# Mutating a minibinder against SdhE

The target was the FAD assembly factor SdhE from an unclassified Thermopetrobacter.

Target sequence: MNADTTSSLAMRKRRIRVRATHRGMKELDLLLGRLAEEVLDDLDDAGVAAFERLLEAPDGLLLEWIGGQATPPAEHDGPLLRRLKQYHFGG

Starting binder sequence: SNLSKKDEKLVDAYMGSLKDGFYGAIKVMRDENWSPEEIEDEVIALIGMIKKRITYQLEKAKGDKEKEEIYKEMLKKLKKVKKIVLKYLDSQ

Structure prediction before any mutation:
């Protein structure tokens, strides 16, 4: 019963919304929350997994990657991070 | 602790902000009809992610004694916040 709830794509998206907006760091909560609002509903399994991995990153590293101060590792260097960069530099 | 009075206040303010964030997340999950088990599991996961991030910062602060003491105190107080929030869930 609970395995289906915790492993379903829909349930993973619900968890991402909570996790993206409740990190406890205001700037990242806003950027990641906007990302979730704009793309999450349309993500497939691979996109959801990429979002989950991105949410695991420490705040300092994530900010450095978004701001262009450091090169992200290959597993994070994809469409989600590129969109966060657009929010940061285009805003 | 060996923290300055200013650093102790900053750590305590951060812990308060985290606690408020957890209560806000719980309200959202309840409004969206998550089960009590799902809410508890998610709160544990959120705390675990924060612990992991603070632990990373502690490792990166190696050699900076003041920063090390700040992050150690954050980890210590995070344990207390976890107990408070889980007790709140059990009381609901």
């Amino acid at each position: 019963m609970n395995a289906d709830t915790t492993s379903s794509l829909a349930m993973r998206k619900r968890r991402i919304r909570v996790r993206a907006t409740h990190r406890g760091m205001k700037e990242l909560d806003l950027l990641l929350g906007r990302l979730a609002e704009e793309v999450l509903d349309d993500l497939d399994d691979a996109g959801v997994a990429a979002f989950e991995r991105l949410l695991e990153a420490p705040d300092g590293l994530l900010l450095e990657w978004i701001g262009g101060q450091a090169t992200p590792p290959a597993e994070h260097d994809g469409p989600l991070l590129r969109r966060l960069k657009q929010y940061h530099f285009g805003g | 602790s060996n923290l300055s009075k200013k650093d102790e206040k900053l750590v305590d303010a951060y812990m308060g902000s985290l606690k408020d964030g957890f209560y806000g997340a719980i309200k959202v999950m309840r409004d969206e009809n998550w089960s009590p088990e799902e809410i508890e599991d998610e709160v544990i996961a959120l705390i675990g992610m924060i612990k992991k991030r603070i632990t990373y910062q502690l490792e990166k602060a190696k050699g900076d004694k003041e920063k090390e003491e700040i992050y150690k105190e954050m980890l210590k107080k995070l344990k207390k916040v976890k107990k408070i929030v889980l007790k709140y869930l059990d009381s609901q």

All structures and outcomes described here were predicted computationally, and none has been tested at the bench.

## Candidate 1: Glu32→Tyr

Glu32, in the binder's first helix, made a backbone hydrogen bond to target Arg14. When tyrosine was introduced there, predicted binding weakened greatly. The binder could no longer be placed on the target with confidence, so there were no new contacts to read. A bulky, uncharged ring may be a poor neighbour for that arginine. The starting design remained the reference, the best so far.

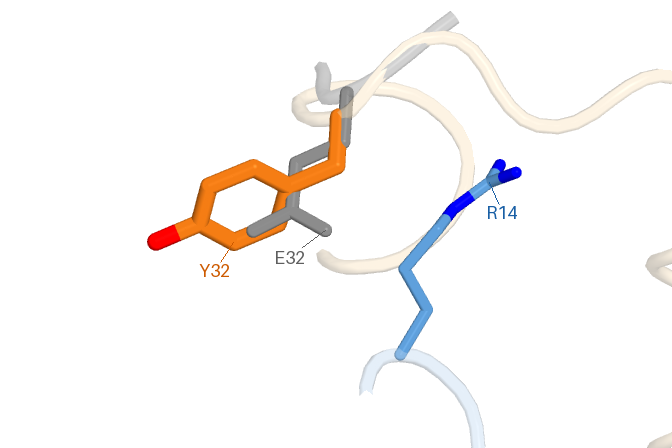
Glu32→Tyr beside target Arg14, with the old side chain in gray, the new one in orange and the target in blue. Here and below, any dashes link polar atoms that lie close in one sampled model; the discussion ignores those that don't recur across predictions.

## Candidate 2: Lys52→Leu

Lys52, in the binder's second helix, had no consistent partner on the target. With leucine in its place, the computed affinity fell, and the reference was kept. Leu52 found no partner either, but neighbouring Arg53 moved its hydrogen bond from the backbone of target Leu55 to that of target Arg23 and gained a salt bridge with target Asp59. The cost may have been indirect, though these contacts do not clearly explain it.

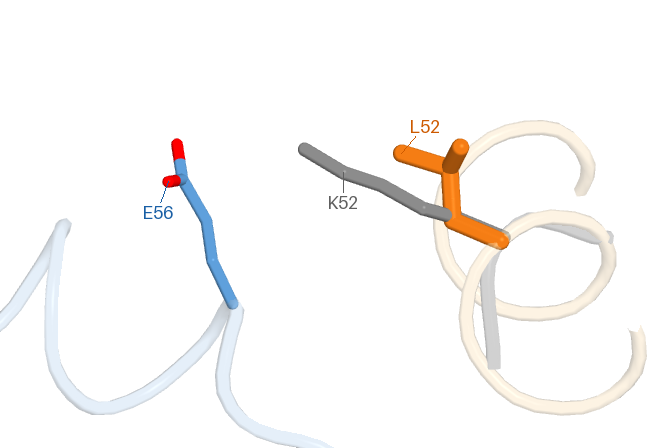
Lys52→Leu, shown with target Glu56.

## Candidate 3: Gly24→Ser

Gly24, in the binder's first helix, only grazed target His22. After the mutation to serine, modelled binding improved. Ser24 formed a hydrogen bond to His22, so the likely gain came from a small polar group reaching a histidine that glycine had left largely unengaged. This candidate became the reference.

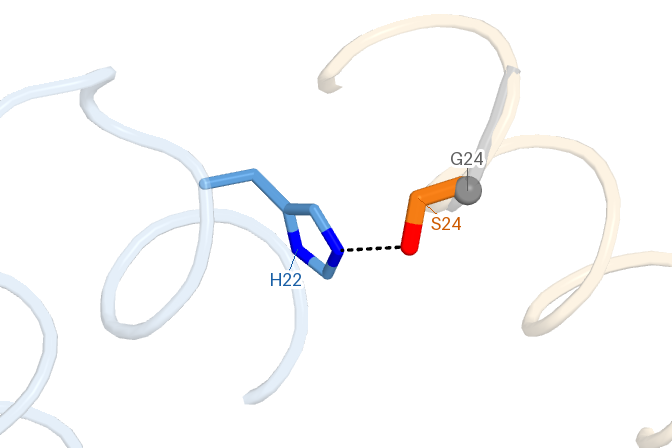
Gly24→Ser, shown with target His22.

## Candidate 4: Leu18→Arg + Val28→Leu + Arg53→Tyr

In the binder's first helix, Leu18 brushed target Arg23 and Gly24, and Val28 brushed target His22. Binder Arg53 lay against target Pro58 and the like-charged Arg23, hydrogen-bonded to the Leu55 backbone and paired with Asp59. Once the three mutations were introduced, binding was predicted to be much weaker.

The binder shifted. Its Arg18 rested on target Gly24, Leu28 skimmed target Val18 and His22, and Tyr53 lay against target Met25 and Asp59. Binder Glu32 gained a salt bridge with target Arg14, while binder Met49 left target Leu55. The new side chains may not have fitted the original pose, but none could be blamed individually. The reference stood.

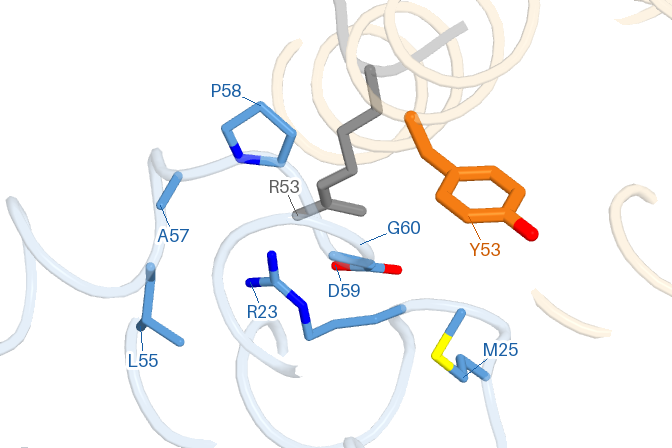
Arg53→Tyr among target residues including Arg23, Met25, Leu55, Pro58 and Asp59.

## Candidate 5: Tyr14→Leu + Ser24→Gln + Trp34→Tyr

Binder Tyr14 lightly touched target Gly24, and Ser24 held its hydrogen bond to target His22. Trp34, in the loop after the binder's first helix, covered target Met11, Arg14, Arg15 and Val18. With these mutations, the predicted affinity fell steeply, and no reliable pose emerged. Disturbing the broad tryptophan contact or the serine's hydrogen bond could have been responsible, but the effects could not be separated. None was carried forward.

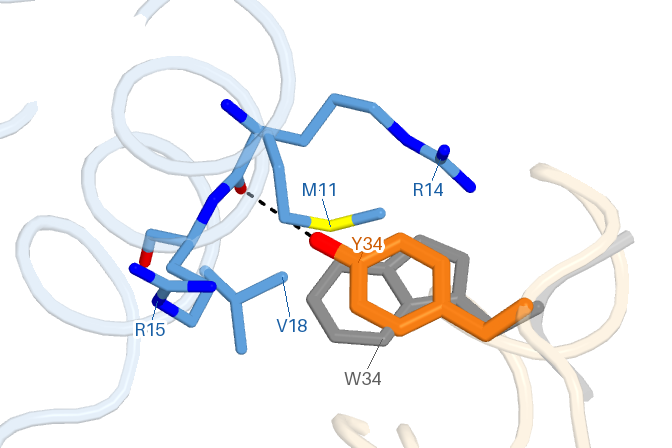
Trp34→Tyr, shown with target Met11, Arg14, Arg15 and Val18.

## Candidate 6: Arg53→Ser

Binder Arg53 still contacted target Leu55, Pro58 and Asp59, with its positive charge close to target Arg23. After its replacement by serine alone, computed binding improved greatly.

Ser53 sat against target Asp59 and hydrogen-bonded to both its backbone and its side chain. Elsewhere, binder Glu32 gained a salt bridge with target Arg14, and binder Leu46 and Ile50 reached target His22 and Arg23 respectively, although Met49 lost target Leu55. The short side chain probably relieved crowding and charge repulsion while offering the aspartate a hydroxyl. This design, carrying Ser24 and Ser53, became the reference.

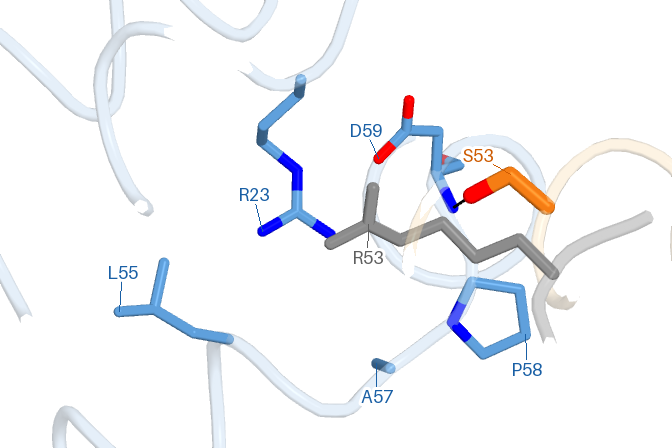
Arg53→Ser, shown with target Arg23, Leu55, Ala57, Pro58 and Asp59.

## Candidate 7: Glu38→Gln

Glu38, in the binder's second helix, made only glancing contact with target Met11. When glutamine was introduced, predicted binding stayed about the same. Gln38 touched the methionine just as lightly, suggesting that the negative charge contributed little at this edge of the interface. The reference kept Glu38.

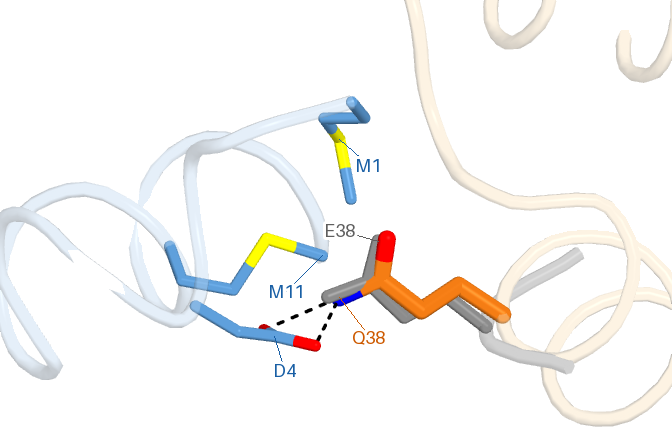
Glu38→Gln, shown with target Met1, Asp4 and Met11.

## Candidate 8: Glu69→Lys

Glu69 lay in the binder's third helix, without a lasting target contact. With the charge reversed, the modelled affinity stayed roughly where it was. Lys69 did not engage the target either, which probably explains the indifference. The mutation was not retained.

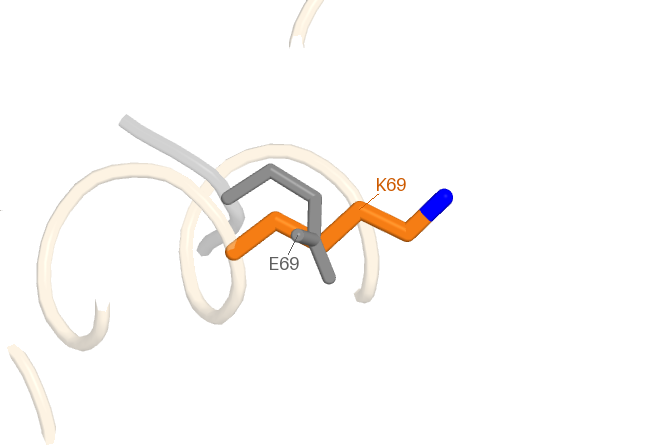
Glu69→Lys, with no target residue near enough to be drawn.

## Candidate 9: Trp34→Tyr + Ala45→Asp + Ser53→Asn

Binder Trp34 lay across target Met11, Arg14, Arg15 and Val18. In the binder's second helix, Ala45 just reached target Arg19, and Ser53 bonded to target Asp59. After the three mutations, predicted binding deteriorated sharply.

The pose shifted, leaving the new residues only faint contacts: Tyr34 with target Ser8, Asp45 with target Arg15, and Asn53 with target His22 and Arg23. Binder Glu42 lost its packing against target Arg15 and its salt bridge with Arg19, and binder Leu46 left target His22. Altering both ends of the interface together may have unseated the binder. The reference was unchanged.

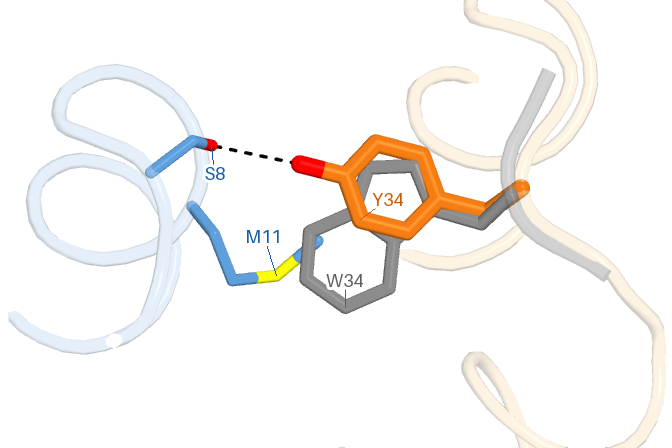
Trp34→Tyr with target Ser8 and Met11, the old binder superimposed on the new pose.

## Candidate 10: Glu32→Val

Binder Glu32 now held target Arg14 through a salt bridge as well as the backbone hydrogen bond. When valine was put there, computed binding weakened. Val32 made neither interaction and merely brushed the arginine. Together with the earlier tyrosine result, this suggested that the site prefers a flexible acidic side chain. Glu32 stayed.

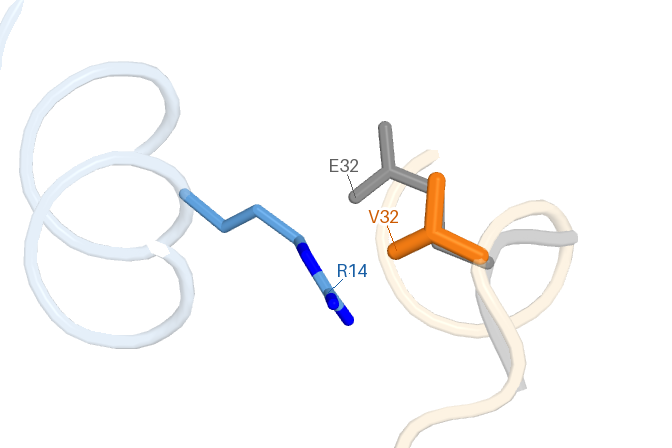
Glu32→Val, shown with target Arg14.

## Candidate 11: Ile84→Lys

Ile84, in the binder's third helix, had no regular contact with the target. With lysine there, the predicted affinity was essentially unchanged. Lys84 also stayed out of the interface, consistent with this helix serving mainly as scaffold. The reference kept its isoleucine.

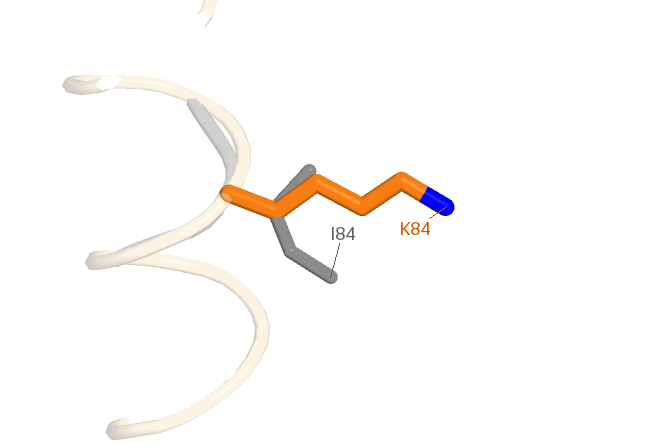
Ile84→Lys, with no target residue within drawing range.

## Candidate 12: Gly21→Ala

Gly21, in the binder's first helix, made marginal contact with target His22. After the change to alanine, modelled binding remained comparable. The new methyl group settled against His22, and binder Ser24 recovered its hydrogen bond to that histidine, which had lapsed in the reference. However, binder Leu46 lost its packing against target Val18 and His22, so gains and losses may have cancelled. The reference stood.

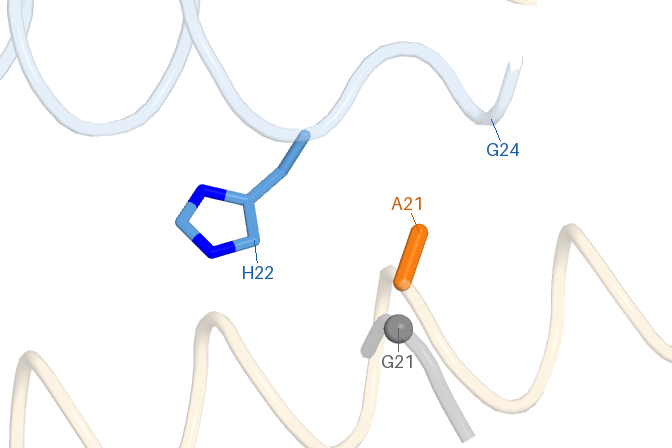
Gly21→Ala, shown with target His22 and Gly24.

## Candidate 13: Lys52→Arg

In the current reference, binder Lys52 hydrogen-bonded to the backbone of target Glu56 and leaned on Pro58. When arginine was introduced, binding was predicted to stay about the same. Arg52 kept the hydrogen bond and exchanged the proline contact for a salt bridge with Glu56, while binder Glu42 picked up target Val18. Either long, basic side chain seemed to serve here, unlike the earlier leucine. Lys52 was kept.

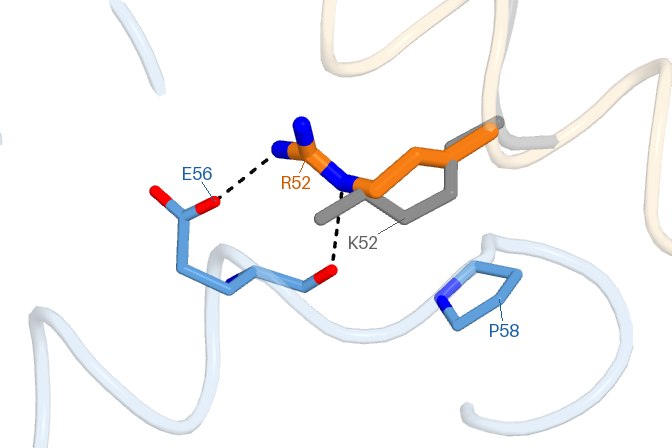
Lys52→Arg, shown with target Glu56 and Pro58.

## Candidate 14: Leu46→Arg

Leu46, in the binder's second helix, nestled among target Val18, Arg19 and His22. With arginine in its place, the computed affinity dropped a long way.

Arg46 only grazed target Arg23. Binder Glu32 lost its salt bridge with target Arg14, Ile50 its packing against target Arg23, and Lys52 its hydrogen bond to target Glu56. New contacts from binder Met29 to target Val18 and binder Ser53 to target Pro58 did not compensate. A positive charge was probably ill suited to a central packing site flanked by target arginines. The reference kept Leu46.

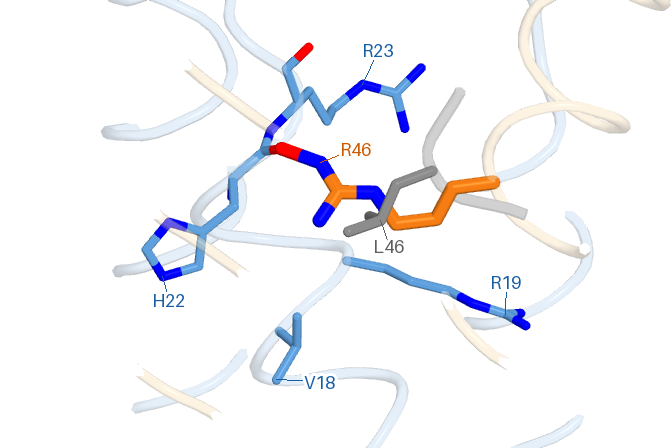
Leu46→Arg, shown with target Val18, Arg19, His22 and Arg23.

## Candidate 15: Ala25→Val + Glu38→Arg + Ser53→Pro

Ala25, in the binder's first helix, sat against target His22, while binder Glu38 skimmed target Met11 and Ser53 bonded to target Asp59. After these mutations, predicted binding deteriorated severely.

The binder adopted a different pose, with Val25 on target Met11 and Arg14, Arg38 hydrogen-bonded to target Thr6, and Pro53 against target Arg23. Proline lacks serine's hydroxyl and tends to distort helices, and valine may have crowded the histidine, but neither effect was isolated. All three mutations were dropped.

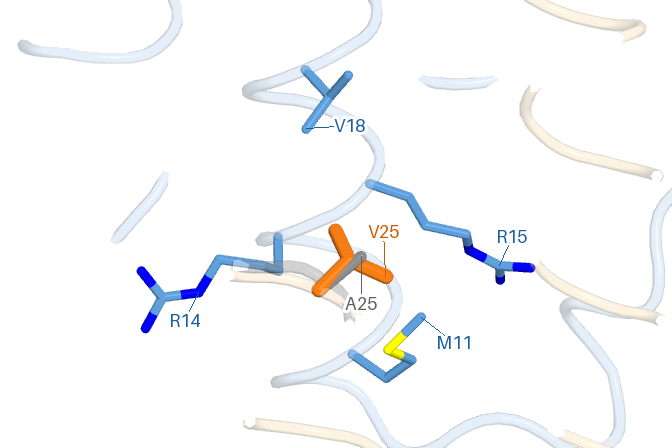
Ala25→Val with target Met11, Arg14, Arg15 and Val18, the old binder superimposed on the new pose.

## Candidate 16: Glu42→Asp

Glu42, in the binder's second helix, lay along target Arg15 and Arg19 and formed a salt bridge with the latter. When the shorter aspartate was introduced, modelled binding weakened. Asp42 kept the salt bridge but lost the packing, and target Val18 was now met by binder Met29 instead of Leu46. Glutamate's extra reach therefore seemed to matter, and the reference retained it.

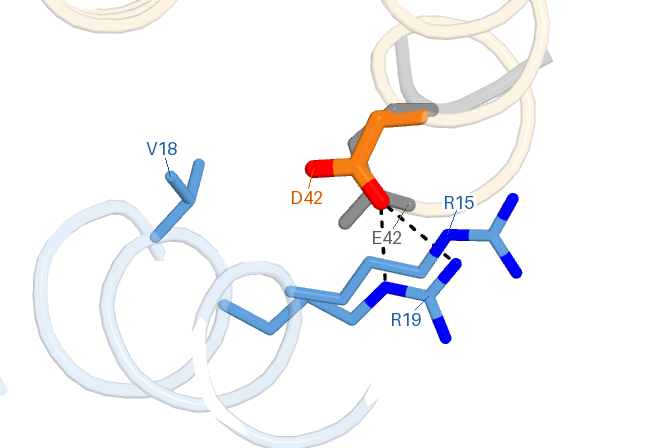
Glu42→Asp, shown with target Arg15, Val18 and Arg19.

## Candidate 17: Gln57→His

Gln57, in the binder's second helix, scarcely reached target Gly60. With histidine there, the predicted affinity fell. His57 made the same slight contact, so the contacts offered no explanation for the loss. The reference was unchanged.

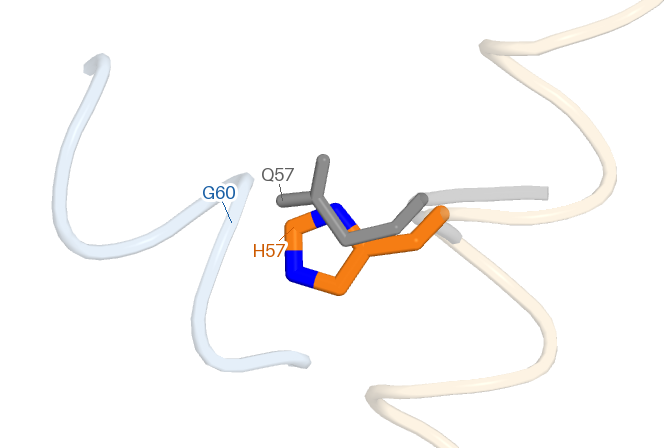
Gln57→His, shown with target Gly60.

## Candidate 18: Gly21→Ala + Phe22→Leu + Ala45→Val

Binder Gly21 and Ala45 lightly touched target His22 and Arg19 respectively, while Phe22, in the binder's first helix, had no consistent target contact. After the three mutations, computed binding improved.

Ala21 packed against target His22 and Val45 against target Arg19, while binder Leu22 remained unengaged. Binder Ser24 regained its hydrogen bond to His22 and Met49 returned to target Leu55, although binder Leu46 and Ile50 lost target His22 and Arg23 respectively. Slightly larger nonpolar side chains may have filled gaps in the interface. Since Gly21→Ala alone had made little difference, the gain probably required at least one of the other mutations. This candidate became the reference.

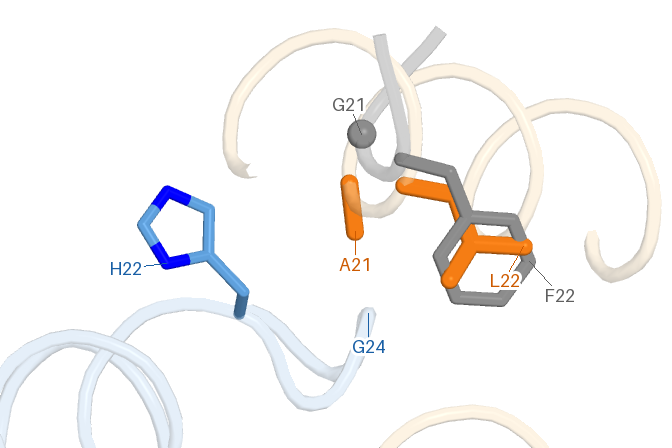
Gly21→Ala + Phe22→Leu, shown with target His22 and Gly24.

## The resulting design

Candidate 18 was the best overall, carrying Gly21→Ala + Phe22→Leu + Gly24→Ser + Ala45→Val + Arg53→Ser. It was predicted to bind far better than the starting design, and its interface was modelled with confidence.

Final binder sequence: SNLSKKDEKLVDAYMGSLKDALYSAIKVMRDENWSPEEIEDEVIVLIGMIKKSITYQLEKAKGDKEKEEIYKEMLKKLKKVKKIVLKYLDSQ

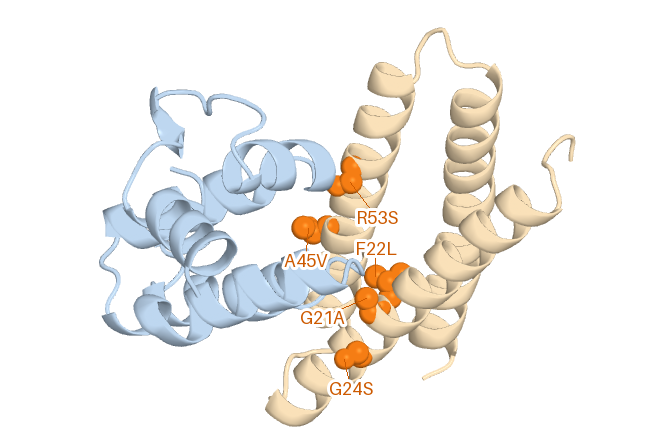
The whole final complex, with the target in pale blue, the binder in pale orange and the side chains that differ from the start as orange spheres.

## What this target wants from a binder

Against the target helix running through Met11 to Arg19, the predictions favored acidic residues combined with nonpolar packing. Binder Glu32 paired with target Arg14, and Glu42, preferred over aspartate, paired with target Arg19. Binder Trp34 covered the Met11 end of the helix, although it was never mutated alone, while Val45, Leu46 and Met49 gathered around target Arg19.

Around target His22, the favored binder residues were small: Ala21, Ala25 and a hydrogen-bonding Ser24. The largest predicted gain came at binder position 53, where a small hydrogen-bond donor suited target Asp59. Nearby, a long basic residue at binder position 52 engaged target Glu56. In the final model, binder Tyr56 lay over target Pro58, Gly60 and Leu61 and joined binder Lys60 in holding target Glu64, though neither position was varied.

The predictions argued against arginine at binder positions 46 and 53, close to the target's own arginines, and against tyrosine or valine at 32, a shorter acid at 42, leucine at 52 and histidine at 57. Every combination that replaced Trp34 or Ser53 also fared much worse, so the predictions favored leaving both in place.